# Fitting a nanobody to the helices of a STAS domain

How does a binder grip a surface where greasy side chains sit right beside charged ones? Leucine and valine are usually best covered by nonpolar groups, while arginine and lysine need water or a polar partner near their tips. The largely helical site on this STAS domain-containing protein from Angustibacter presents both kinds to a nanobody.

The target sequence is: MTSIASGPSAAPRQRTVVAVLEDAAVAQGLTDLRSRLTEVLSAGDARLVVDVSGLDRISSSVVAALLRAKRKCAARGVDVVVRGSAGQSLGLLTRTGLAAVLDVEDEEA

The starting nanobody is: QVKLQESGGGLVQPGGSLRLSCASSVPVSRFIFMGWYRQAPGKQRELVAGIYDDGSTKYADSVKGRFTISRDDAKNTVFLQMNSLTTEDTAVYYCNAFLDLGPLSGLYWGQGTQVTVSS

This is the structural model for those sequences.
Amino acid sequence: MTSIASGPSAAPRQRTVVAVLEDAAVAQGLTDLRSRLTEVLSAGDARLVVDVSGLDRISSSVVAALLRAKRKCAARGVDVVVRGSAGQSLGLLTRTGLAAVLDVEDEEA
Amino acid sequence: QVKLQESGGGLVQPGGSLRLSCASSVPVSRFIFMGWYRQAPGKQRELVAGIYDDGSTKYADSVKGRFTISRDDAKNTVFLQMNSLTTEDTAVYYCNAFLDLGPLSGLYWGQGTQVTVSS
């Protein structure tokens, strides 16, 4: 048995970059998000996940950061999703109509 | 202090056009995002079109090719041009904006303008 495998041309590799926002360290989380955003915007085949499951309240600073991240990623064709809990952090985005603007996924799905 | 006021709604026949305006009491350059939403009787409010501070736009599939959102910084106003209207476009149309203005940062809504498409 000899297979002449055409070598796997690399299946397209997609790297996921995660930024975590938690109530205990929101300012640090927002700084990290800015760094991760710069990383995915320079990379070209990465995607961004912003995990908001650790937020009981979504402040206006967090919403501003999410909207800016979405805008910048969309402008460059970079995938970004906001991940959280439907009964908590995501529910606030849904009630305000912002879930229609942000790509949102339920971490429990 | 921060006020958004919609205008331009009314009664129009199917196939007609309307232009909605959302005038802002603060410069539209302070908004990260402005959007038009609509709510028909018995339905949930849905995003129709949005525009970001850099001018990029987003549209609901049901209105692509028929509706155009635009912004005029000199007039401090965001517009929604609605063409080829059908009875399915009948709704109250609301504008909103997410403002980046320190302690006044947040989401603000207008009071809505009625659009009725009927023969």
């Amino acid at each position: 048995m000899t297979s002449i495998a055409s070598g796997p041309s690399a299946a397209p590799r997609q790297r996921t970059v995660v930024a975590v926002l938690e109530d205990a360290a929101v300012a640090q989380g927002l700084t990290d998000l800015r760094s991760r955003l710069t990383e995915v915007l320079s990379a070209g085949d990465a995607r961004l996940v912003v995990d908001v499951s650790g937020l009981d309240r979504i402040s206006s600073s967090v919403v501003a950061a999410l909207l800016r991240a979405k805008r910048k990623c969309a402008a460059r064709g970079v995938d970004v999703v906001v991940r959280g809990s439907a009964g908590q952090s995501l529910g606030l985005l849904t009630r305000t109509g912002l879930a229609a603007v942000l790509d949102v996924e339920d971490e429990e799905a | 202090q921060v006020k958004l006021q919609e205008s331009g709604g009314g009664l129009v026949q199917p196939g007609g056009s309307l232009r909605l305006s959302c005038a802002s009491s603060v410069p539209v350059s302070r908004f990260i995002f402005m959007g038009w939403y609509r709510q028909a009787p018995g339905k949930q409010r849905e995003l129709v079109a949005g525009i970001y501070d850099d001018g990029s736009t987003k549209y609901a599939d049901s209105v692509k090719g028929r509706f155009t959102i635009s912004r005029d910084d000199a007039k401090n106003t965001v517009f929604l041009q609605m063409n080829s209207l059908t009875t399915e476009d009948t709704a109250v149309y609301y504008c909103n904006a997410f403002l980046d203005l320190g302690p006044l940062s947040g989401l603000y809504w207008g009071q809505g303008t009625q659009v009725t498409v009927s023969s």

Every structure here is a model, and every effect on binding comes from calculation rather than experiment. Residues are numbered sequentially along each chain, not by an antibody scheme.

At the start, the binder's I32 (CDR1) and F98 (CDR3) lie against the target helix bearing A64 and L67. Binder aspartates D53 and D54 (CDR2) pair with target R71, and D100 (CDR3) pairs with target R68. Each mutant is built on, and compared with, the best design so far, which we call the working design.

## I32Y and F98L

Does combining I32Y and F98L weaken or strengthen the association? It is predicted to weaken it greatly.

In the starting design, I32 touches target A64, L67 and R68, while F98 covers S60, V63, A64 and L67. The mutant cannot be placed reliably, so its contacts are unknown. Enlarging one side chain and shrinking the other may spoil their shared fit around L67, though either change could be responsible.

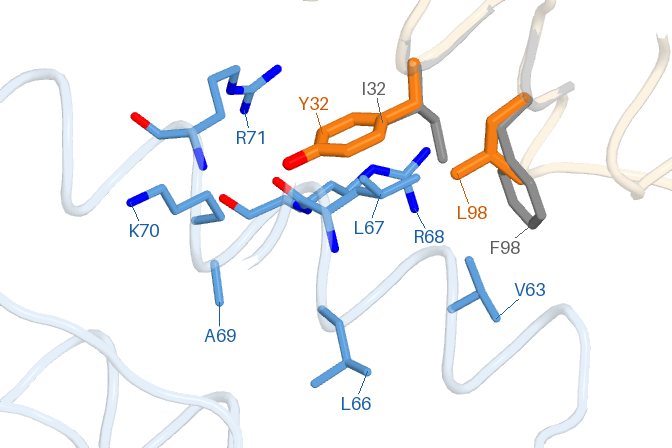
I32Y and F98L laid onto the earlier pose near target V63, L67 and R68, with old side chains gray, new ones orange and target residues blue. Dashes in these pictures mark polar contacts in a single prediction; the discussion ignores those that don't recur across predictions.

## Y52F and L107F

True or false: Y52F with L107F would outperform the working design. False, the two are predicted to roughly tie.

In CDR2, F52 keeps tyrosine's contact with target R71 and adds V101. In CDR3, F107 trades target T96 for V63 and L98. The extra nonpolar contact brings no clear net gain, and the pair is set aside.

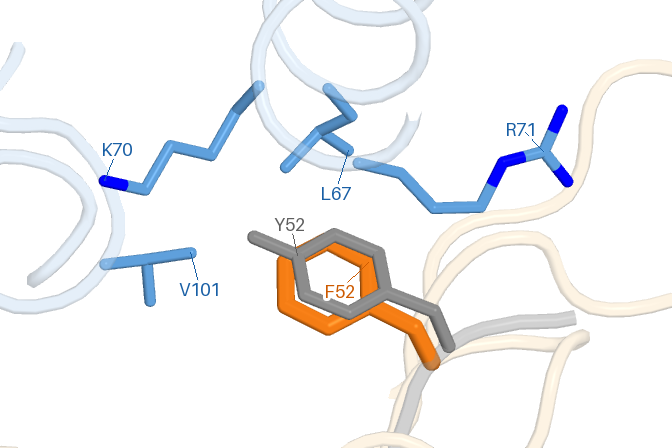
Y52F with target L67, K70, R71 and V101.

## I32S

Would you expect I32S to help this binder engage the target? No, the model says it should hinder engagement severely.

Isoleucine spans target A64, L67 and R68, and with serine no dependable binding arrangement emerges. This lone mutation suggests that a small polar group cannot replace the hydrocarbon covering that stretch of helix.

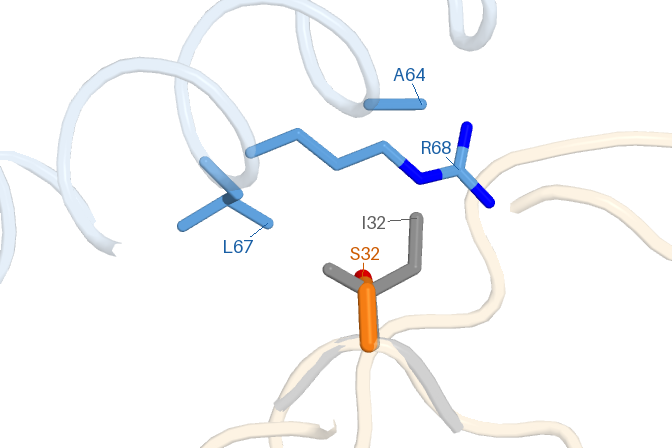
I32S overlaid on the earlier pose beside target A64, L67 and R68.

## D100Y and L107Y

Is the mutant carrying D100Y and L107Y a stronger binder? No, it is predicted to be far weaker.

The mutations remove D100's salt bridge to target R68 and replace the leucine resting on target T96. The resulting pose is too uncertain to interpret. Burying a tyrosine hydroxyl without a partner can be costly, but we cannot tell whether that happens at either position.

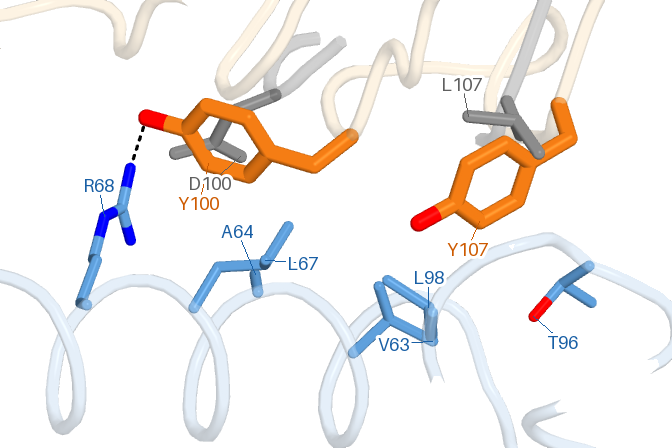
L107Y and D100Y near target A64, R68, T96 and L98.

## D100F and P103S

Would ordering D100F with P103S give me a better binder than I have now? Yes, a better one by prediction.

F100 gives up the salt bridge to target R68 and settles over S60, S61 and A64. Those small side chains plausibly leave room for a flat ring against the helix. Binder Y52 also gains target L67.

Position 103 in CDR3 makes no consistent contact before or after, but losing proline could alter the loop, so the credit stays with the pair. Both mutations enter the working design.

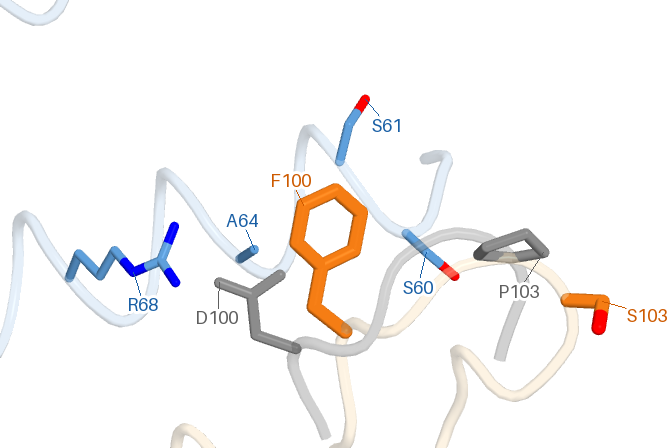
D100F and P103S with target S60, S61, A64 and R68.

## F100W

Does F100W weaken or strengthen the association? The calculation says it weakens it.

Tryptophan touches the same target residues as phenylalanine: S60, S61 and A64. The contacts therefore don't explain the loss, though the larger ring may sit less comfortably. F100 stays.

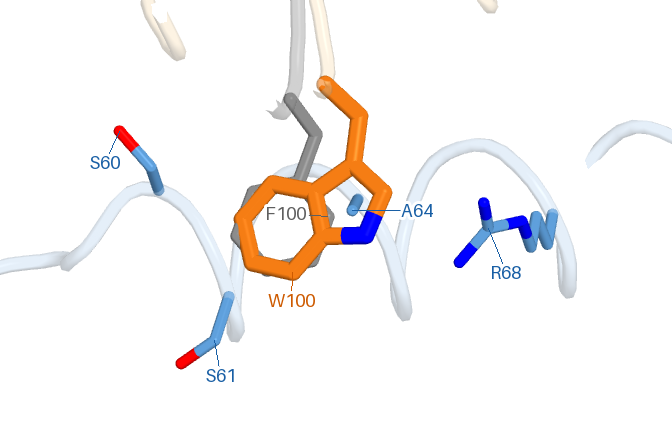
F100W beside target S60, S61, A64 and R68.

## Y52D

True or false: Y52D would outperform the working design. False, it is predicted to underperform badly.

Y52 lies against target L67 and R71, and the aspartate mutant finds no convincing pose. An acid near arginine might sound attractive, but it removes the ring covering L67 and puts a third negative charge beside binder D53 and D54. The aromatic surface probably matters more here.

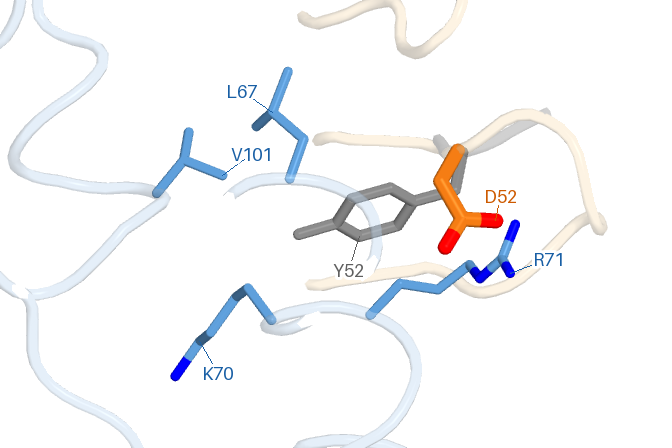
Y52D laid onto the earlier pose near target L67, K70, R71 and V101.

## F100T and S105L

Would you expect F100T with S105L to help engagement? No, the pair is expected to hinder it greatly.

F100 covers target S60, S61 and A64, while its CDR3 neighbor S105 only grazes S60. The model cannot position this mutant with confidence. Threonine may be too small to replace the ring, or leucine may crowd the loop.

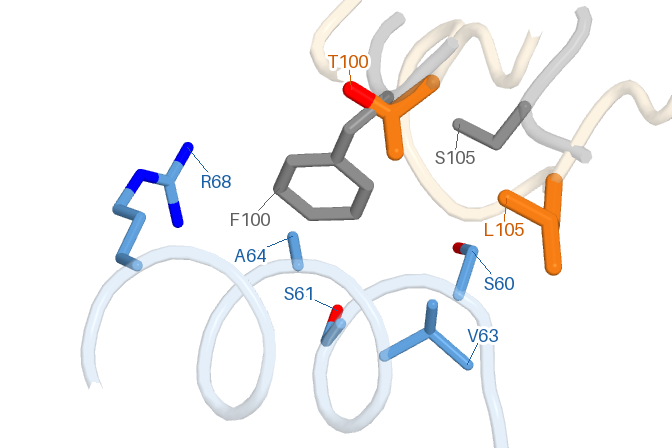
F100T and S105L near target S60, S61, V63 and A64.

## F98L and L107Q

Is the mutant with F98L and L107Q a stronger binder? No, it is modelled as much weaker.

F98 spans target S60, V63, A64 and L67, and in the working design L107 meets T96 and L98. Both mutations reduce hydrophobic surface, and no trustworthy pose remains. F98L has now appeared in two large losses, which suggests that the ring matters, although it is never changed alone.

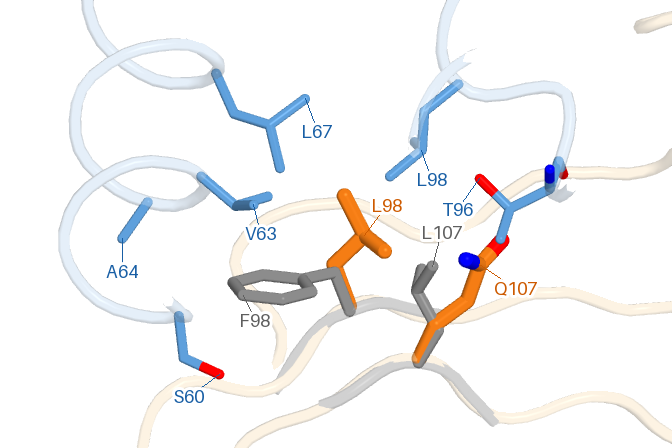
F98L and L107Q overlaid on the earlier pose with target V63, L67, T96 and L98.

## S56A

Would ordering S56A give me a better binder? No, the prediction is for a roughly equivalent one.

S56 in CDR2 just brushes target R71, and alanine makes no lasting contact. The hydroxyl seems to contribute little at this edge of the interface. The working design keeps its serine.

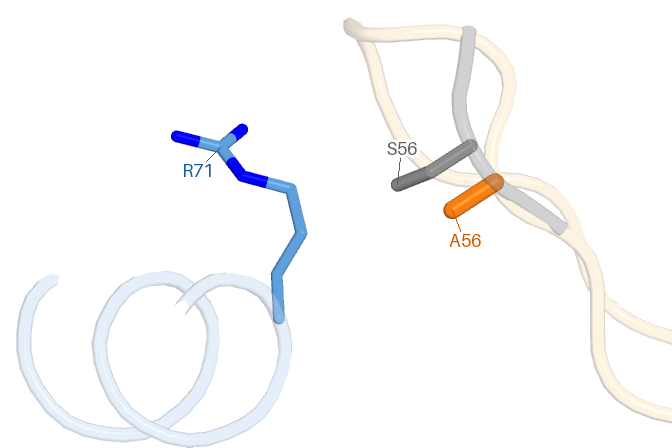
S56A near target R71.

## F33W and S105Q

Does F33W with S105Q weaken or strengthen the association? It is computed to weaken it.

F33 in CDR1 touches target L67 and V101, whereas W33 keeps only V101. Q105 makes fuller contact with target S60 than serine does. Tryptophan may be too bulky to nestle against L67, though glutamine could also contribute to the loss.

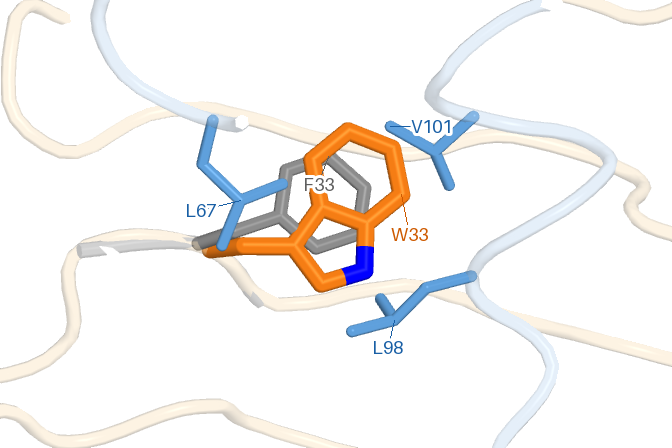
F33W with target L67, L98 and V101.

## D53S and S56D

True or false: D53S with S56D would outperform the working design. False, it is predicted to fall far short.

The pair moves a negative charge from position 53, where it forms a salt bridge with target R71, to the peripheral position 56. The mutant's placement is unreliable. Net charge is unchanged, so the acid's exact location may be what counts, though a clash from D56 is also possible.

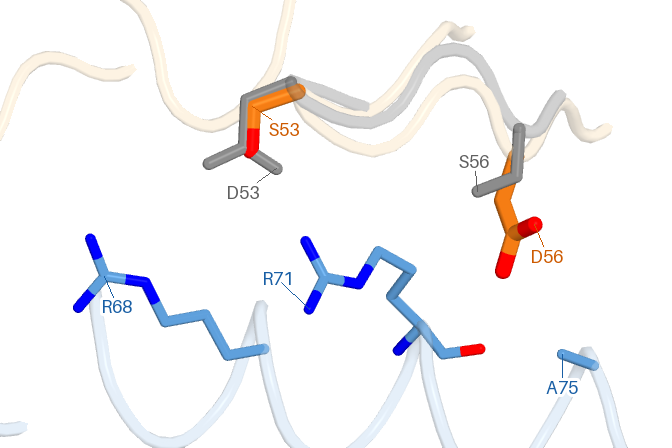
S56D and D53S laid onto the earlier pose near target R68, R71 and A75.

## F33Y and Y52F

Would you expect F33Y with Y52F to help engagement? Yes, by the model it should help.

One ring gains a hydroxyl and the other loses one. Y33 keeps target L67 and V101 and adds L98, while F52 keeps L67 and R71 and adds V101. Binder K58 in CDR2 gains hydrogen bonds to the backbone of target A100 and V101, and D54 loses its salt bridge to R71.

Closer packing around V101 may outweigh that lost ion pair. Y52F also featured in the earlier tie, but neither mutant isolates it. Both mutations are carried forward.

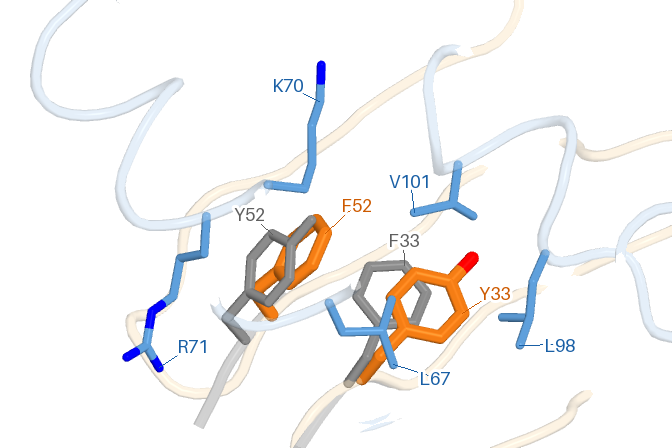
Y52F and F33Y among target L67, K70, R71, L98 and V101.

## Y33H

Is the Y33H mutant a stronger binder? Yes, it is predicted to be stronger.

Histidine retains target L67 and V101 but lets go of L98, and binder F52 gains target K70. A smaller ring may let its neighbors settle better, which would also fit the loss seen with the W33 pair. H33 joins the working design.

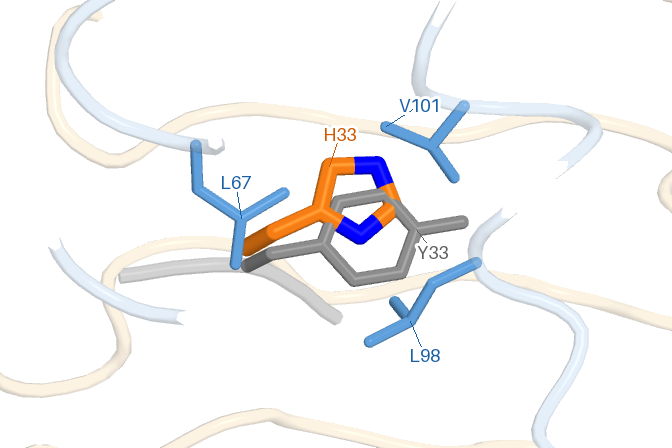
Y33H beside target L67, L98 and V101.

## D54Y and G106Q

Would ordering D54Y with G106Q give me a better binder? No, the model expects a far worse one.

Y54 still touches target R71, as aspartate does. In CDR3, glycine's faint contact with target S60 disappears with glutamine, and the binder adopts a different pose. Added bulk at 54 or lost flexibility at 106 could be the cause.

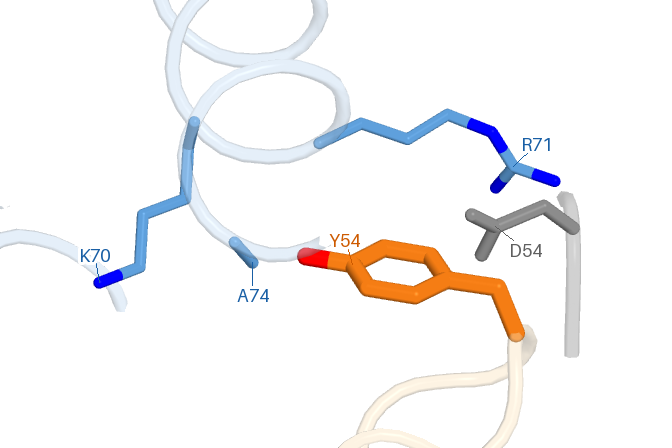
D54Y near target K70, R71 and A74.

## D54P

Does D54P weaken or strengthen the association? It weakens it sharply in the prediction.

Proline loses aspartate's contact with target R71, and the binder shifts. H33 gains target G97 and L98, plus a hydrogen bond to the backbone of T96. However, I32 leaves A64 and R68, and framework Y37 loses its hydrogen bond to the backbone of G97. Proline's constrained backbone may distort CDR2, and the lost charge may matter too.

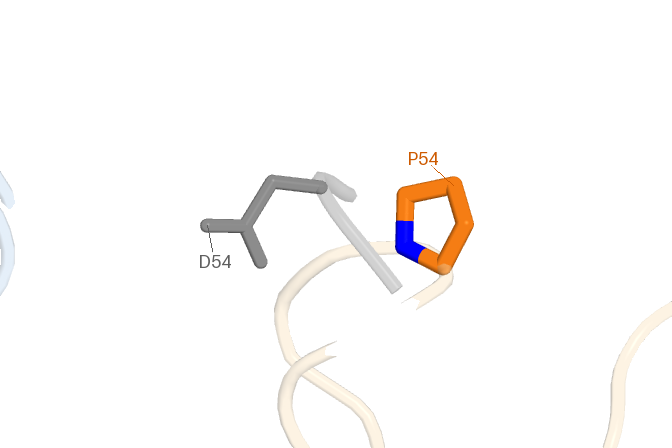
D54P, with the old binder laid onto the new pose and no target residue close enough to draw.

## What this target wants from a binder

The best design overall carries F33H, Y52F, D100F and P103S. It is predicted to bind far better than the start, with moderate confidence in the modelled interface.

Its sequence is: QVKLQESGGGLVQPGGSLRLSCASSVPVSRFIHMGWYRQAPGKQRELVAGIFDDGSTKYADSVKGRFTISRDDAKNTVFLQMNSLTTEDTAVYYCNAFLFLGSLSGLYWGQGTQVTVSS

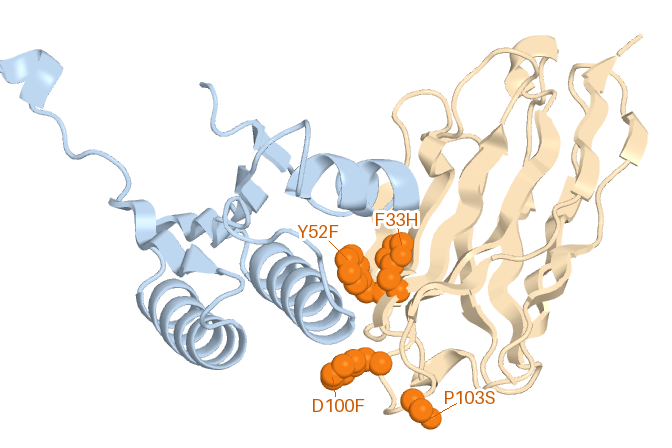
The whole final complex, with the target pale blue, the binder pale orange and side chains that differ from the start as orange spheres.

The predictions favor close-fitting cover around target A64, L67 and V101. On the binder, that means nonpolar isoleucine at 32, a compact ring such as histidine at 33, and phenylalanine at 52, 98 and 100. L107 extends the cover to target T96.

Polar contacts frame this center. Binder D53 pairs with target R71, with D54 alongside, while K58 reaches target D103 and the backbone of A100 and V101. Framework Y37 and R45 hydrogen-bond to the backbone of target G97 and R95, respectively, and framework L47 rests on A100 and V101, though none of these three is tested by mutation.

The models argue against serine at 32, aspartate at 52, proline at 54 and tryptophan at 100. Less directly, they discourage enlarging 33, shrinking 98 or moving the acid away from 53. They favor rings of the right size over sheer bulk, even when the improved design gives up a salt bridge.